The target was a UBC core domain-containing protein from Dikarya: MTYWNGTILGPPHSNHANRIYSLSIECGPNYPDEPPKIKFISRVNLPCVDVNTGEVKPTEFHTLRDWKRSYTMETILLELRKEMALPANKKLGQPKEGTTF

The starting binder was a nanobody (VHH) of 124 residues: QVQLQESGGGLVQAGGSLRLSCTTSGFTSGATFKSWFRQAPGEEREFVGEIAAGGSQTRYADSVKGRFTISRDNAKNTFYLQMNSLKTEDTAVYYCARVFVVKPSPNDKPTDPWGQGTQVTVSS

Structure prediction before any mutation:
């Protein structure tokens, strides 16, 4: 069991822009055969993120739902940043910058 | 630890060109997005452009599109910002940034994504 911190710089041309998001990444003993557990520490309004806990819901996020052992932690962060930039998500109202779950 | 070092700033006349470099030192965990930002005195940092990990895809702020170009030299682990047709409003401190950072949790402080910055001054 290992714990990692992730950081994402919110994508340009979105309501996430210029924000620094901190994430907790928990790798179980079967990683990378099994996906890690991902949790936003910084508050974010994103459909795949639980509004109360900040957990990235595996069933709502393609990268975790269809996990491959070749994916890395950076793959996860890249795909989360892409989620922020999707047309449906980029204009979602965002919580106050600097708040946490 | 990984550090970002910007260089290539200086004084240039309007209409001139300048090339900034961002060199990574220390261990890196792979190809990631690299971004350029700038900050004029009394203003917030503003996005300039970025280059996607694993590809040659680039994105630019409207204010610099067509004038600035981001490129990379994999042999030197260096990313460049080529600035052409410079205007006085381009005067700022320019920063490179890592778009993603991953590090072990229990023993590390949060990593600042920014480099130290390099001053660009465009005179009329």
């Amino acid at each position: 069991m290992t714990y990692w911190n992730g950081t994402i710089l919110g994508p340009p041309h979105s309501n996430h822009a210029n924000r620094i998001y901190s994430l907790s990444i928990e790798c179980g003993p079967n990683y990378p055969d099994e996906p890690p557990k991902i949790k936003f520490i910084s508050r974010v309004n994103l459909p795949c993120v639980d509004v109360n806990t900040g957990e990235v819901k595996p069933t709502e996020f393609h990268t975790l739902r269809d996990w491959k052992r070749s994916y890395t932690m950076e793959t996860i962060l890249l795909e989360l940043r892409k989620e922020m930039a999707l047309p449906a998500n980029k204009k979602l109202g965002q919580p106050k910058e600097g708040t946490t779950f | 630890q990984v550090q970002l070092q910007e260089s290539g700033g200086g004084l240039v006349q309007a209409g001139g060109s300048l090339r900034l470099s961002c060199t990574t030192s220390g261990f890196t965990s792979g190809a990631t997005f690299k971004s350029w930002f700038r900050q004029a005195p009394g203003e917030e940092r503003e996005f300039v452009g970025e280059i996607a990990a694993g590809g040659s895809q680039t994105r630019y702020a409207d204010s610099v599109k067509g004038r600035f170009t981001i490129s990379r030299d994999n042999a030197k682990n260096t990313f460049y910002l080529q600035m052409n047709s410079l205007k006085t409003e381009d005067t700022a401190v320019y920063y490179c940034a890592r778009v993603f950072v991953v590090k072990p949790s229990p023993n590390d402080k949060p990593t600042d994504p920014w480099g130290q910055g390099t001053q660009v001054t465009v005179s009329s």

The site comprised target strand residues Y3 to L9 and I20, a loop around P12, and a helical face bearing M73, E74, L77, L78 and R81. The binder's CDR3 loop ran alongside the strand, its V99, V101, K103 and S105 forming backbone hydrogen bonds with target L9, T7, N5 and Y3, respectively. Between them, binder F100 and V102 reached toward the helix. Numbering is sequential along each chain and follows no antibody scheme.

All complexes were modelled, so both structures and binding outcomes are predictions rather than measurements. Each round applied one or two swaps to the working design, the best binder so far, and was judged against it.

Round 1 made the swaps E50D/V101I, and predicted affinity went down. Binder E50 had formed a salt bridge with target R81, and V101 had paired with the backbone of target T7. The variant could not be placed reliably. The shorter aspartate may have struggled to reach the arginine, although neither swap was tested alone.

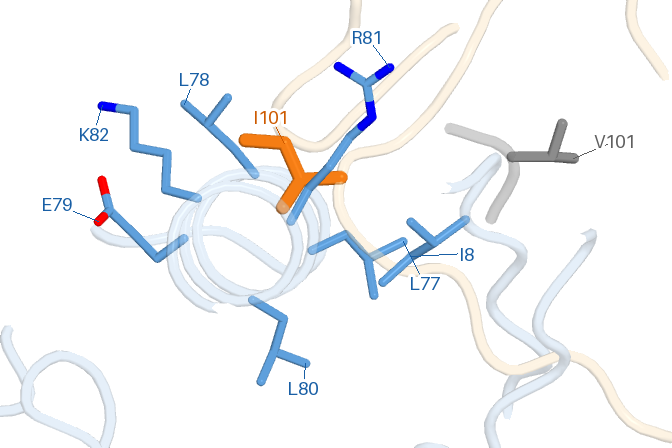
V101I is overlaid on the earlier pose near target I8, L77 and R81, with the old side chain gray, the new one orange and target residues blue. In every panel, a dashed line is a polar contact in that particular model; the text follows the consensus of the predictions, so the two can differ.

For K103L in round 2, the predicted binding verdict was neutral. Leucine kept the backbone hydrogen bond that lysine had made with target N5. A main-chain bond needs no particular side chain, which may explain why the charge was dispensable. The swap was not kept.

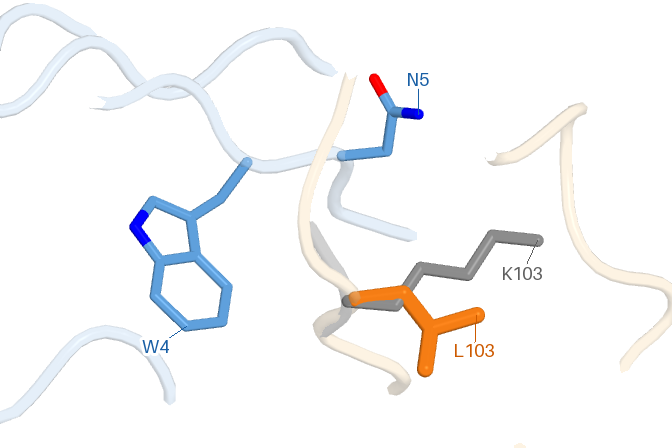
K103L is shown beside target W4 and N5.

Per the model, V99W/F100H in round 3 probably lowered affinity. Binder V99 had bonded to target L9 and rested against R81, while F100 lay on target L77, L78 and R81. No dependable pose emerged afterward. Tryptophan may have been too bulky, or histidine too polar for the leucine surface.

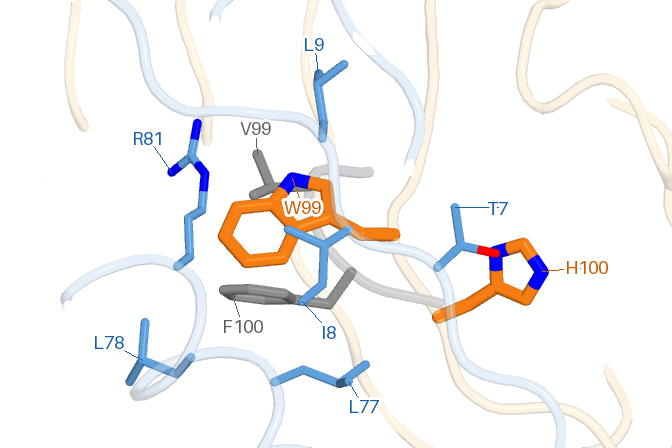
V99W/F100H is shown with target L9, L77, L78 and R81.

Round 4 introduced G30K/S105K, and predicted affinity stayed flat. Binder G30 had only grazed target E74, and lysine there found no lasting partner. K105 retained the contacts with target Y3 and W4, but leaned on N5 and hydrogen-bonded to S24 instead. Binder W114 also reached target I20. The rearrangement brought no clear benefit, and both swaps were dropped.

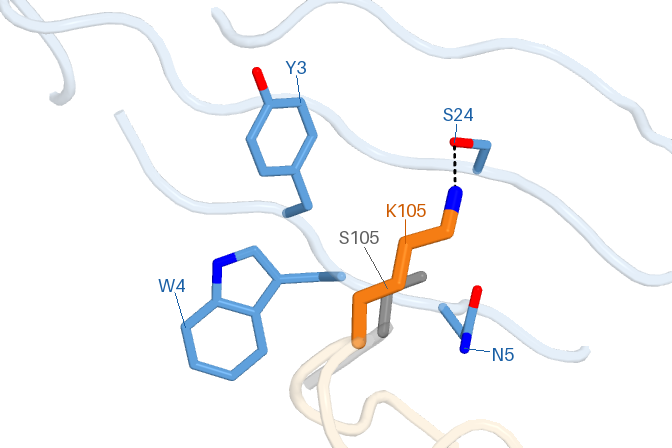
S105K is shown with target Y3, W4, N5 and S24.

For V101L/S105R in round 5, the computed verdict was neutral. L101 preserved the backbone bond to target T7. R105 kept serine's bonds to target Y3 and N5 and added others to S24 and the W4 backbone, while giving up packing against W4. Exposed hydrogen bonds compete with water, so the additions may have been worth little.

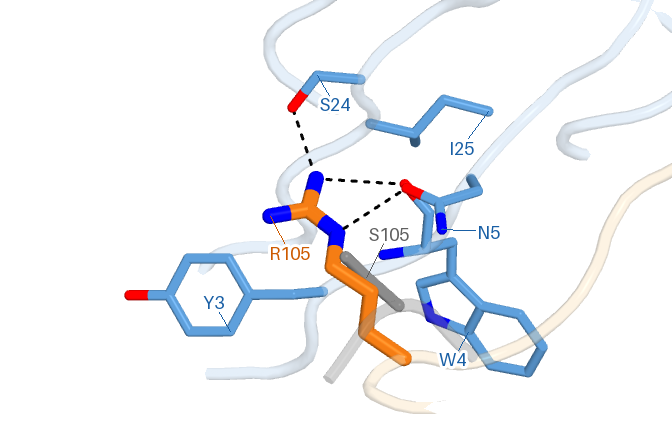
S105R is shown among target Y3, W4, N5 and S24.

According to the model, S105F in round 6 probably did not alter affinity. Phenylalanine held the backbone bond to target Y3 but lost serine's packing on Y3 and W4 and its bond to N5, while binder W114 gained target I20. This suggested that position 105 worked mainly through its backbone. The starting sequence remained the working design.

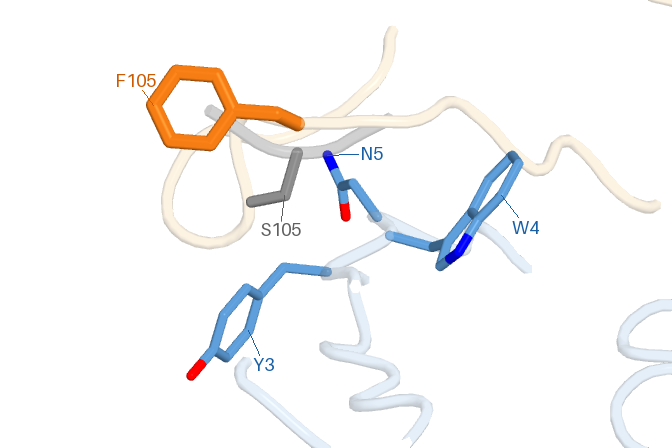
S105F is shown beside target Y3, W4 and N5.

Round 7 brought F33I/P106K, and predicted affinity went up. In CDR1, F33 had rested on target L78, whereas the smaller isoleucine only brushed L78 and R81. Binder position 106 made no stable contact before or after, but its neighbor S105 gained a hydrogen bond to the target Y3 backbone. Removing proline may have let the loop settle, although the credit could not be divided. Both swaps entered the working design.

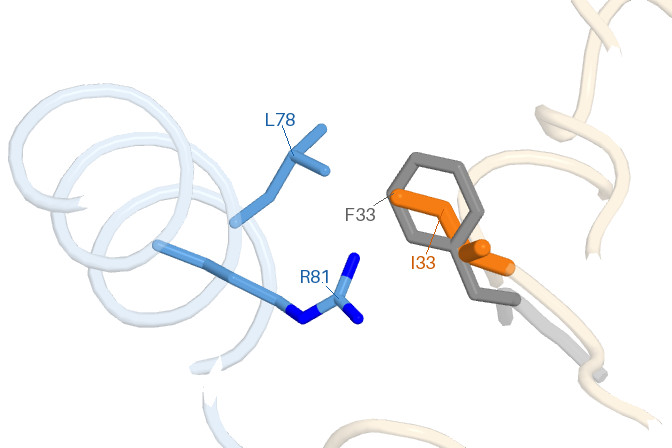
F33I is shown near target L78 and R81.

For V101D/V102R in round 8, the predicted verdict was strongly unfavorable. V101 had paired with target T7, and V102 had nestled among target W4, M73, E74 and L77. The variant had no trustworthy pose. Burying arginine in that largely nonpolar hollow would plausibly be costly, and aspartate is also a poor strand former.

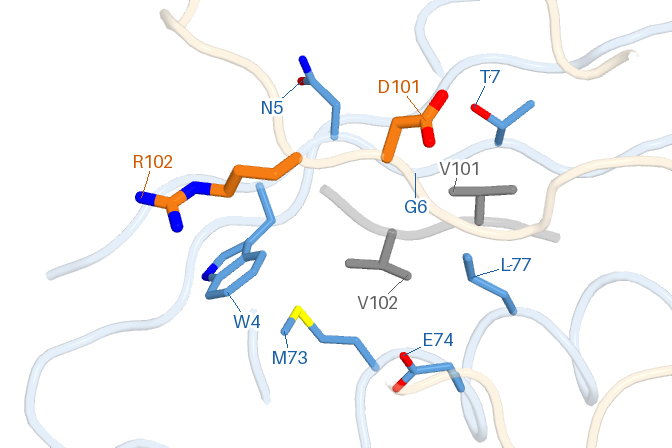
V101D/V102R is overlaid on the earlier pose near target W4, T7, M73 and L77.

Per the model, A31L/V101Y in round 9 probably raised affinity. Tyrosine kept the backbone bond to target T7 and also packed against that residue, as a flat ring can on a strand's face. Binder position 31 showed no stable contact with either side chain. Elsewhere, binder R59 lost its potentially repulsive approach to target R81, and binder W114 left target L9. The new packing was a plausible but unisolated cause, and both swaps were carried forward.

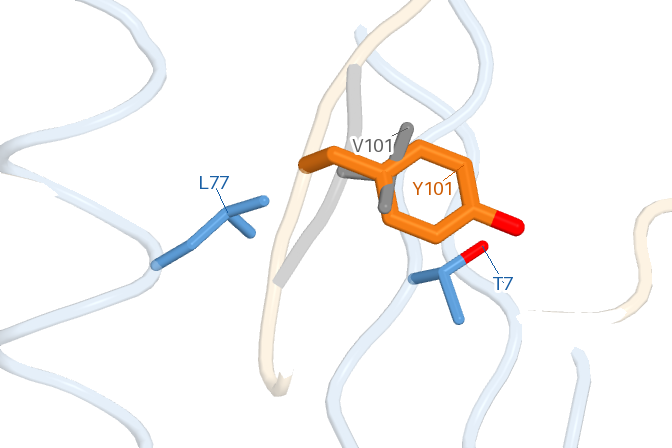
V101Y is shown with target T7 and L77.

Round 10 tested F100A/Y101W, and predicted affinity held level. Alanine still touched target L77 and L78 but lacked phenylalanine's reach to I8 and E74. Tryptophan engaged target T7 as tyrosine had, and binder K103 gained packing against target N5. Either the ring at 100 was dispensable or the other changes offset its loss. Neither swap was retained.

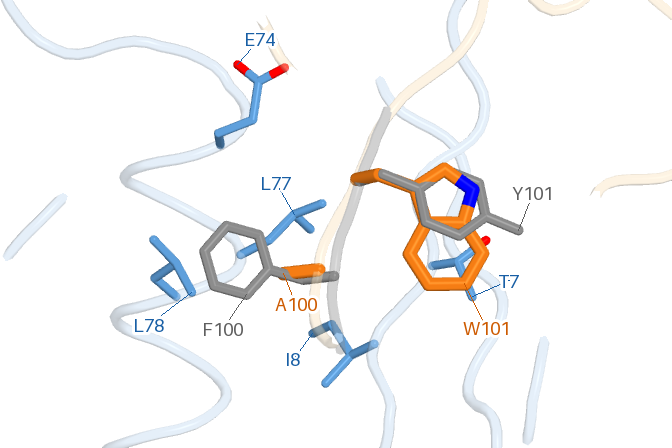
F100A/Y101W is shown with target T7, I8, E74, L77 and L78.

For I33S/V102L in round 11, the computed verdict was strongly unfavorable. I33, which by now lay against target L78, gave way to a serine with no lasting contact. L102 touched target E74 as well as valine's partners M73 and L77. Binder F100 traded target E74 for R81, and binder F37 met target N18. Lost nonpolar contact at 33, crowding at 102, or both could have been responsible.

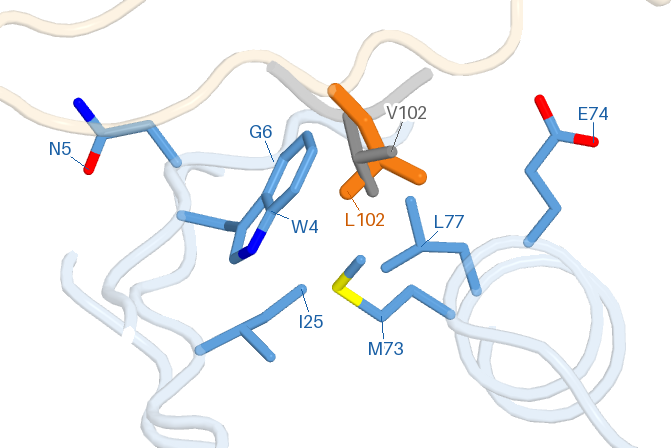
V102L is shown among target W4, M73, E74 and L77.

The model indicated that V99W/V102W in round 12 probably lowered affinity sharply. V99 had fitted against target L9 and R81, and V102 against target M73 and L77. With tryptophan at both positions, no reliable complex was found. The large rings may have kept CDR3 too far from the target strand for backbone pairing.

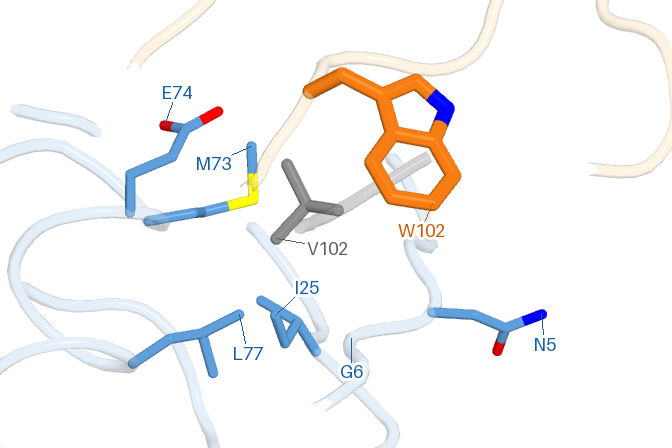
V102W is overlaid on the earlier pose near target I25, M73, E74 and L77.

Round 13 made the single swap V99F, and predicted affinity was flat. Phenylalanine spread across target I8, L9, L77, L78 and R81, but the backbone bond to L9 disappeared and the binder shifted. Among other changes, the binder's L31 backbone bonded to target E74, while binder F37 moved from target L9 to N18. Broader packing seemed only to balance what was lost, and valine stayed.

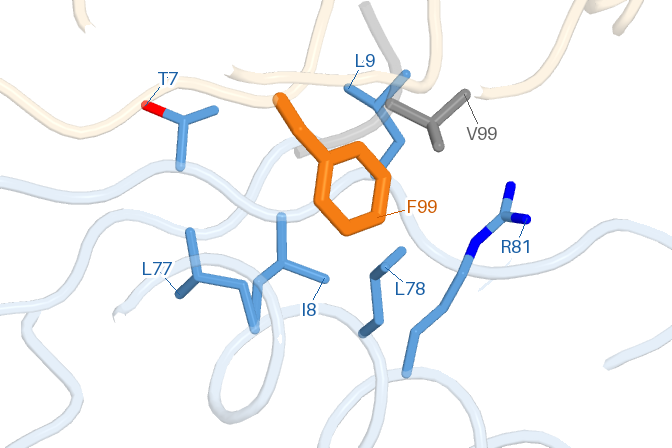
V99F is shown among target I8, L9, L77, L78 and R81.

For K103Q in round 14, the predicted verdict was favorable. Glutamine, polar but uncharged, made the same backbone bond to target N5 as lysine. Binder S105 lost hydrogen bonds to target W4 and N5, and binder R59 again approached the like-charged target R81. These contacts did not explain the gain, but it belonged to this swap alone, and Q103 joined the working design.

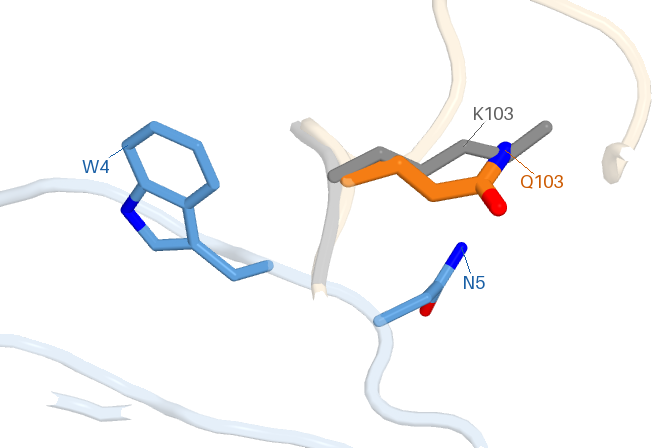
K103Q is shown beside target W4 and N5.

Per the model, S105V in round 15 probably left affinity unchanged. Valine kept the backbone pairing with target Y3 and the packing against Y3 and W4, losing serine's additional bond to Y3. Binder W114 regained target L9. The hydroxyl again appeared dispensable, though serine was retained.

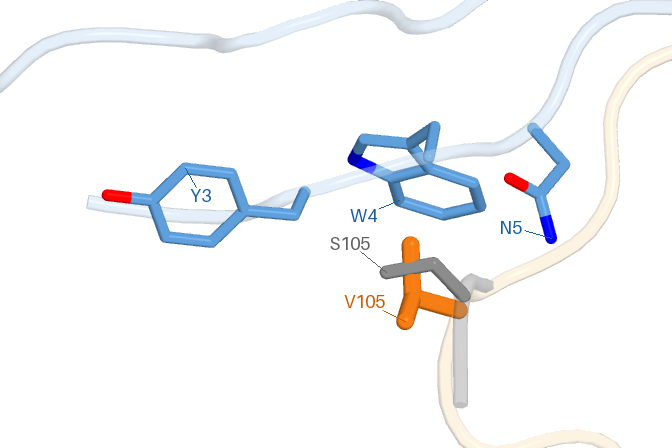
S105V is shown beside target Y3, W4 and N5.

Round 16 introduced V99M/P104L, and predicted affinity fell steeply. Methionine still touched target L9 but lost the backbone bond to it and the contact with R81. Whereas proline had rested on target W4 alone, L104 also reached M73, E74 and L77. The pose moved, and binder L31 lost the contacts it had by then acquired with target E74 and T75. Leucine may have competed for the hollow used by binder V102, though methionine could also have disturbed the pairing.

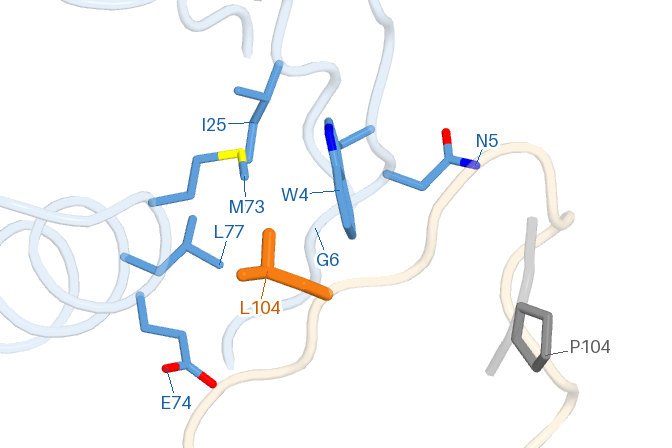
P104L is shown near target W4, M73, E74 and L77, with the old binder overlaid on the new pose.

For F100N/V102L in round 17, the computed verdict was strongly unfavorable. F100 had covered target I8, E74, L77 and L78, whereas asparagine kept only L77 and made a backbone bond to target T7. L102 again extended to target E74. A polar amide probably suited this surface poorly, but V102L had now appeared in two large losses, which made it a suspect as well.

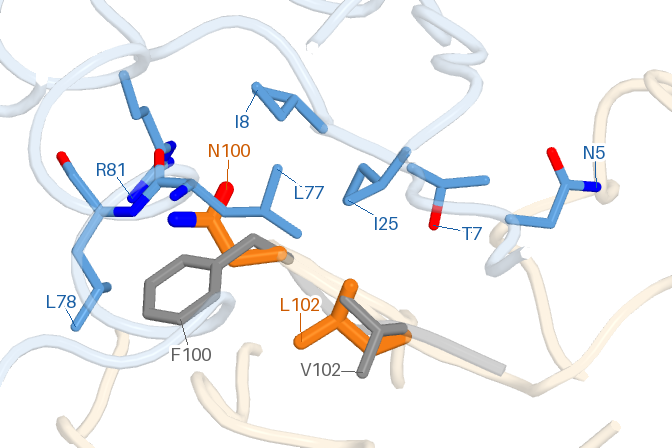
F100N/V102L is shown with target T7, I8, L77 and L78.

According to the model, T32S/Q103L in round 18 probably did not change affinity. Binder position 32 had no persistent partner in either form, and L103 maintained the backbone bond to target N5. Binder V102 gained packing against target W4 and I25, and binder W114 against target L9, without evident benefit. The working design stood.

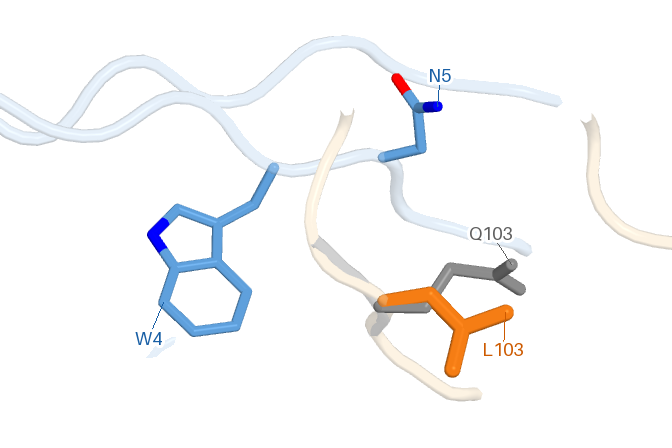
Q103L is shown beside target W4 and N5.

Round 19 tested T111P, and predicted affinity went down. Neither residue made stable contact with the target, and binder S105 even regained hydrogen bonds to target W4 and N5, so the contacts did not account for the loss. Proline restricts the backbone and lacks an amide hydrogen, and it may have strained CDR3. The swap was discarded.

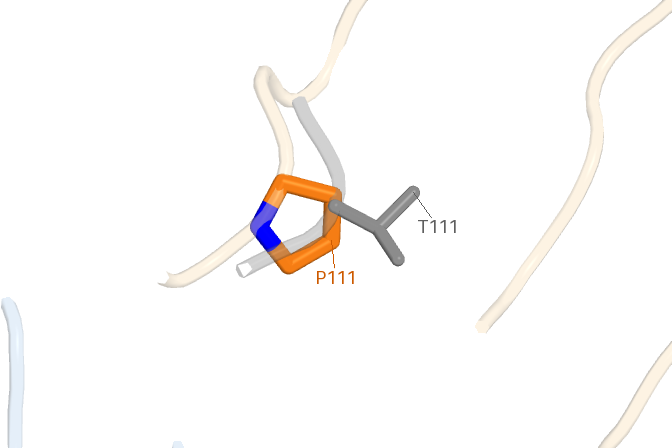
T111P is shown with no target residue close enough to draw.

The best design overall carried A31L/F33I/V101Y/K103Q/P106K and was predicted to bind far better than the start, with a confidently modelled interface: QVQLQESGGGLVQAGGSLRLSCTTSGFTSGLTIKSWFRQAPGEEREFVGEIAAGGSQTRYADSVKGRFTISRDNAKNTFYLQMNSLKTEDTAVYYCARVFYVQPSKNDKPTDPWGQGTQVTVSS

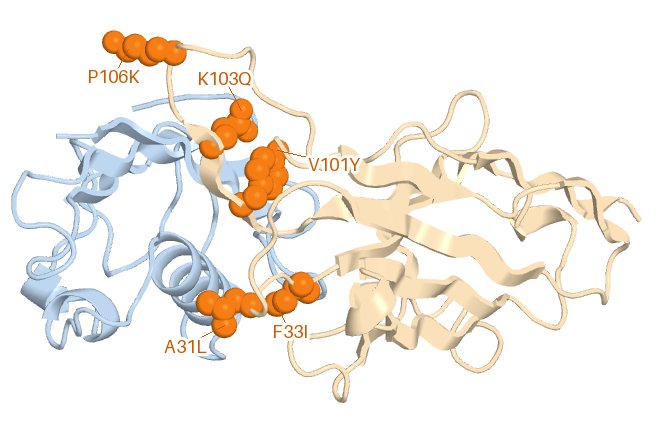
The whole final complex is shown with the target pale blue, the binder pale orange and the changed side chains as orange spheres.

The predictions favored a binder whose CDR3 paired with the target strand through the backbones of positions 99, 101, 103 and 105. Valine preserved that pairing at 99, while phenylalanine merely broke even. An aromatic residue at 101 added packing against target T7, glutamine outperformed lysine at 103, and 105 accepted varied side chains without gain. Toward the target helix, the favored arrangement was a nonpolar residue at binder position 100 and a compact valine at 102, with binder P104 resting on target W4. Around this core, binder S29 and L31 met target E74, binder E50 bridged to target R81, and the framework aromatics F37, F47 and W114 covered target L9, P12 and I20.

The predictions disfavored proline at binder position 111. They also disfavored every variant with a larger residue at 102, a polar one at 33 or 100, tryptophan or methionine at 99, aspartate at 50 or 101, or leucine at 104, although each of these was tested only alongside another swap.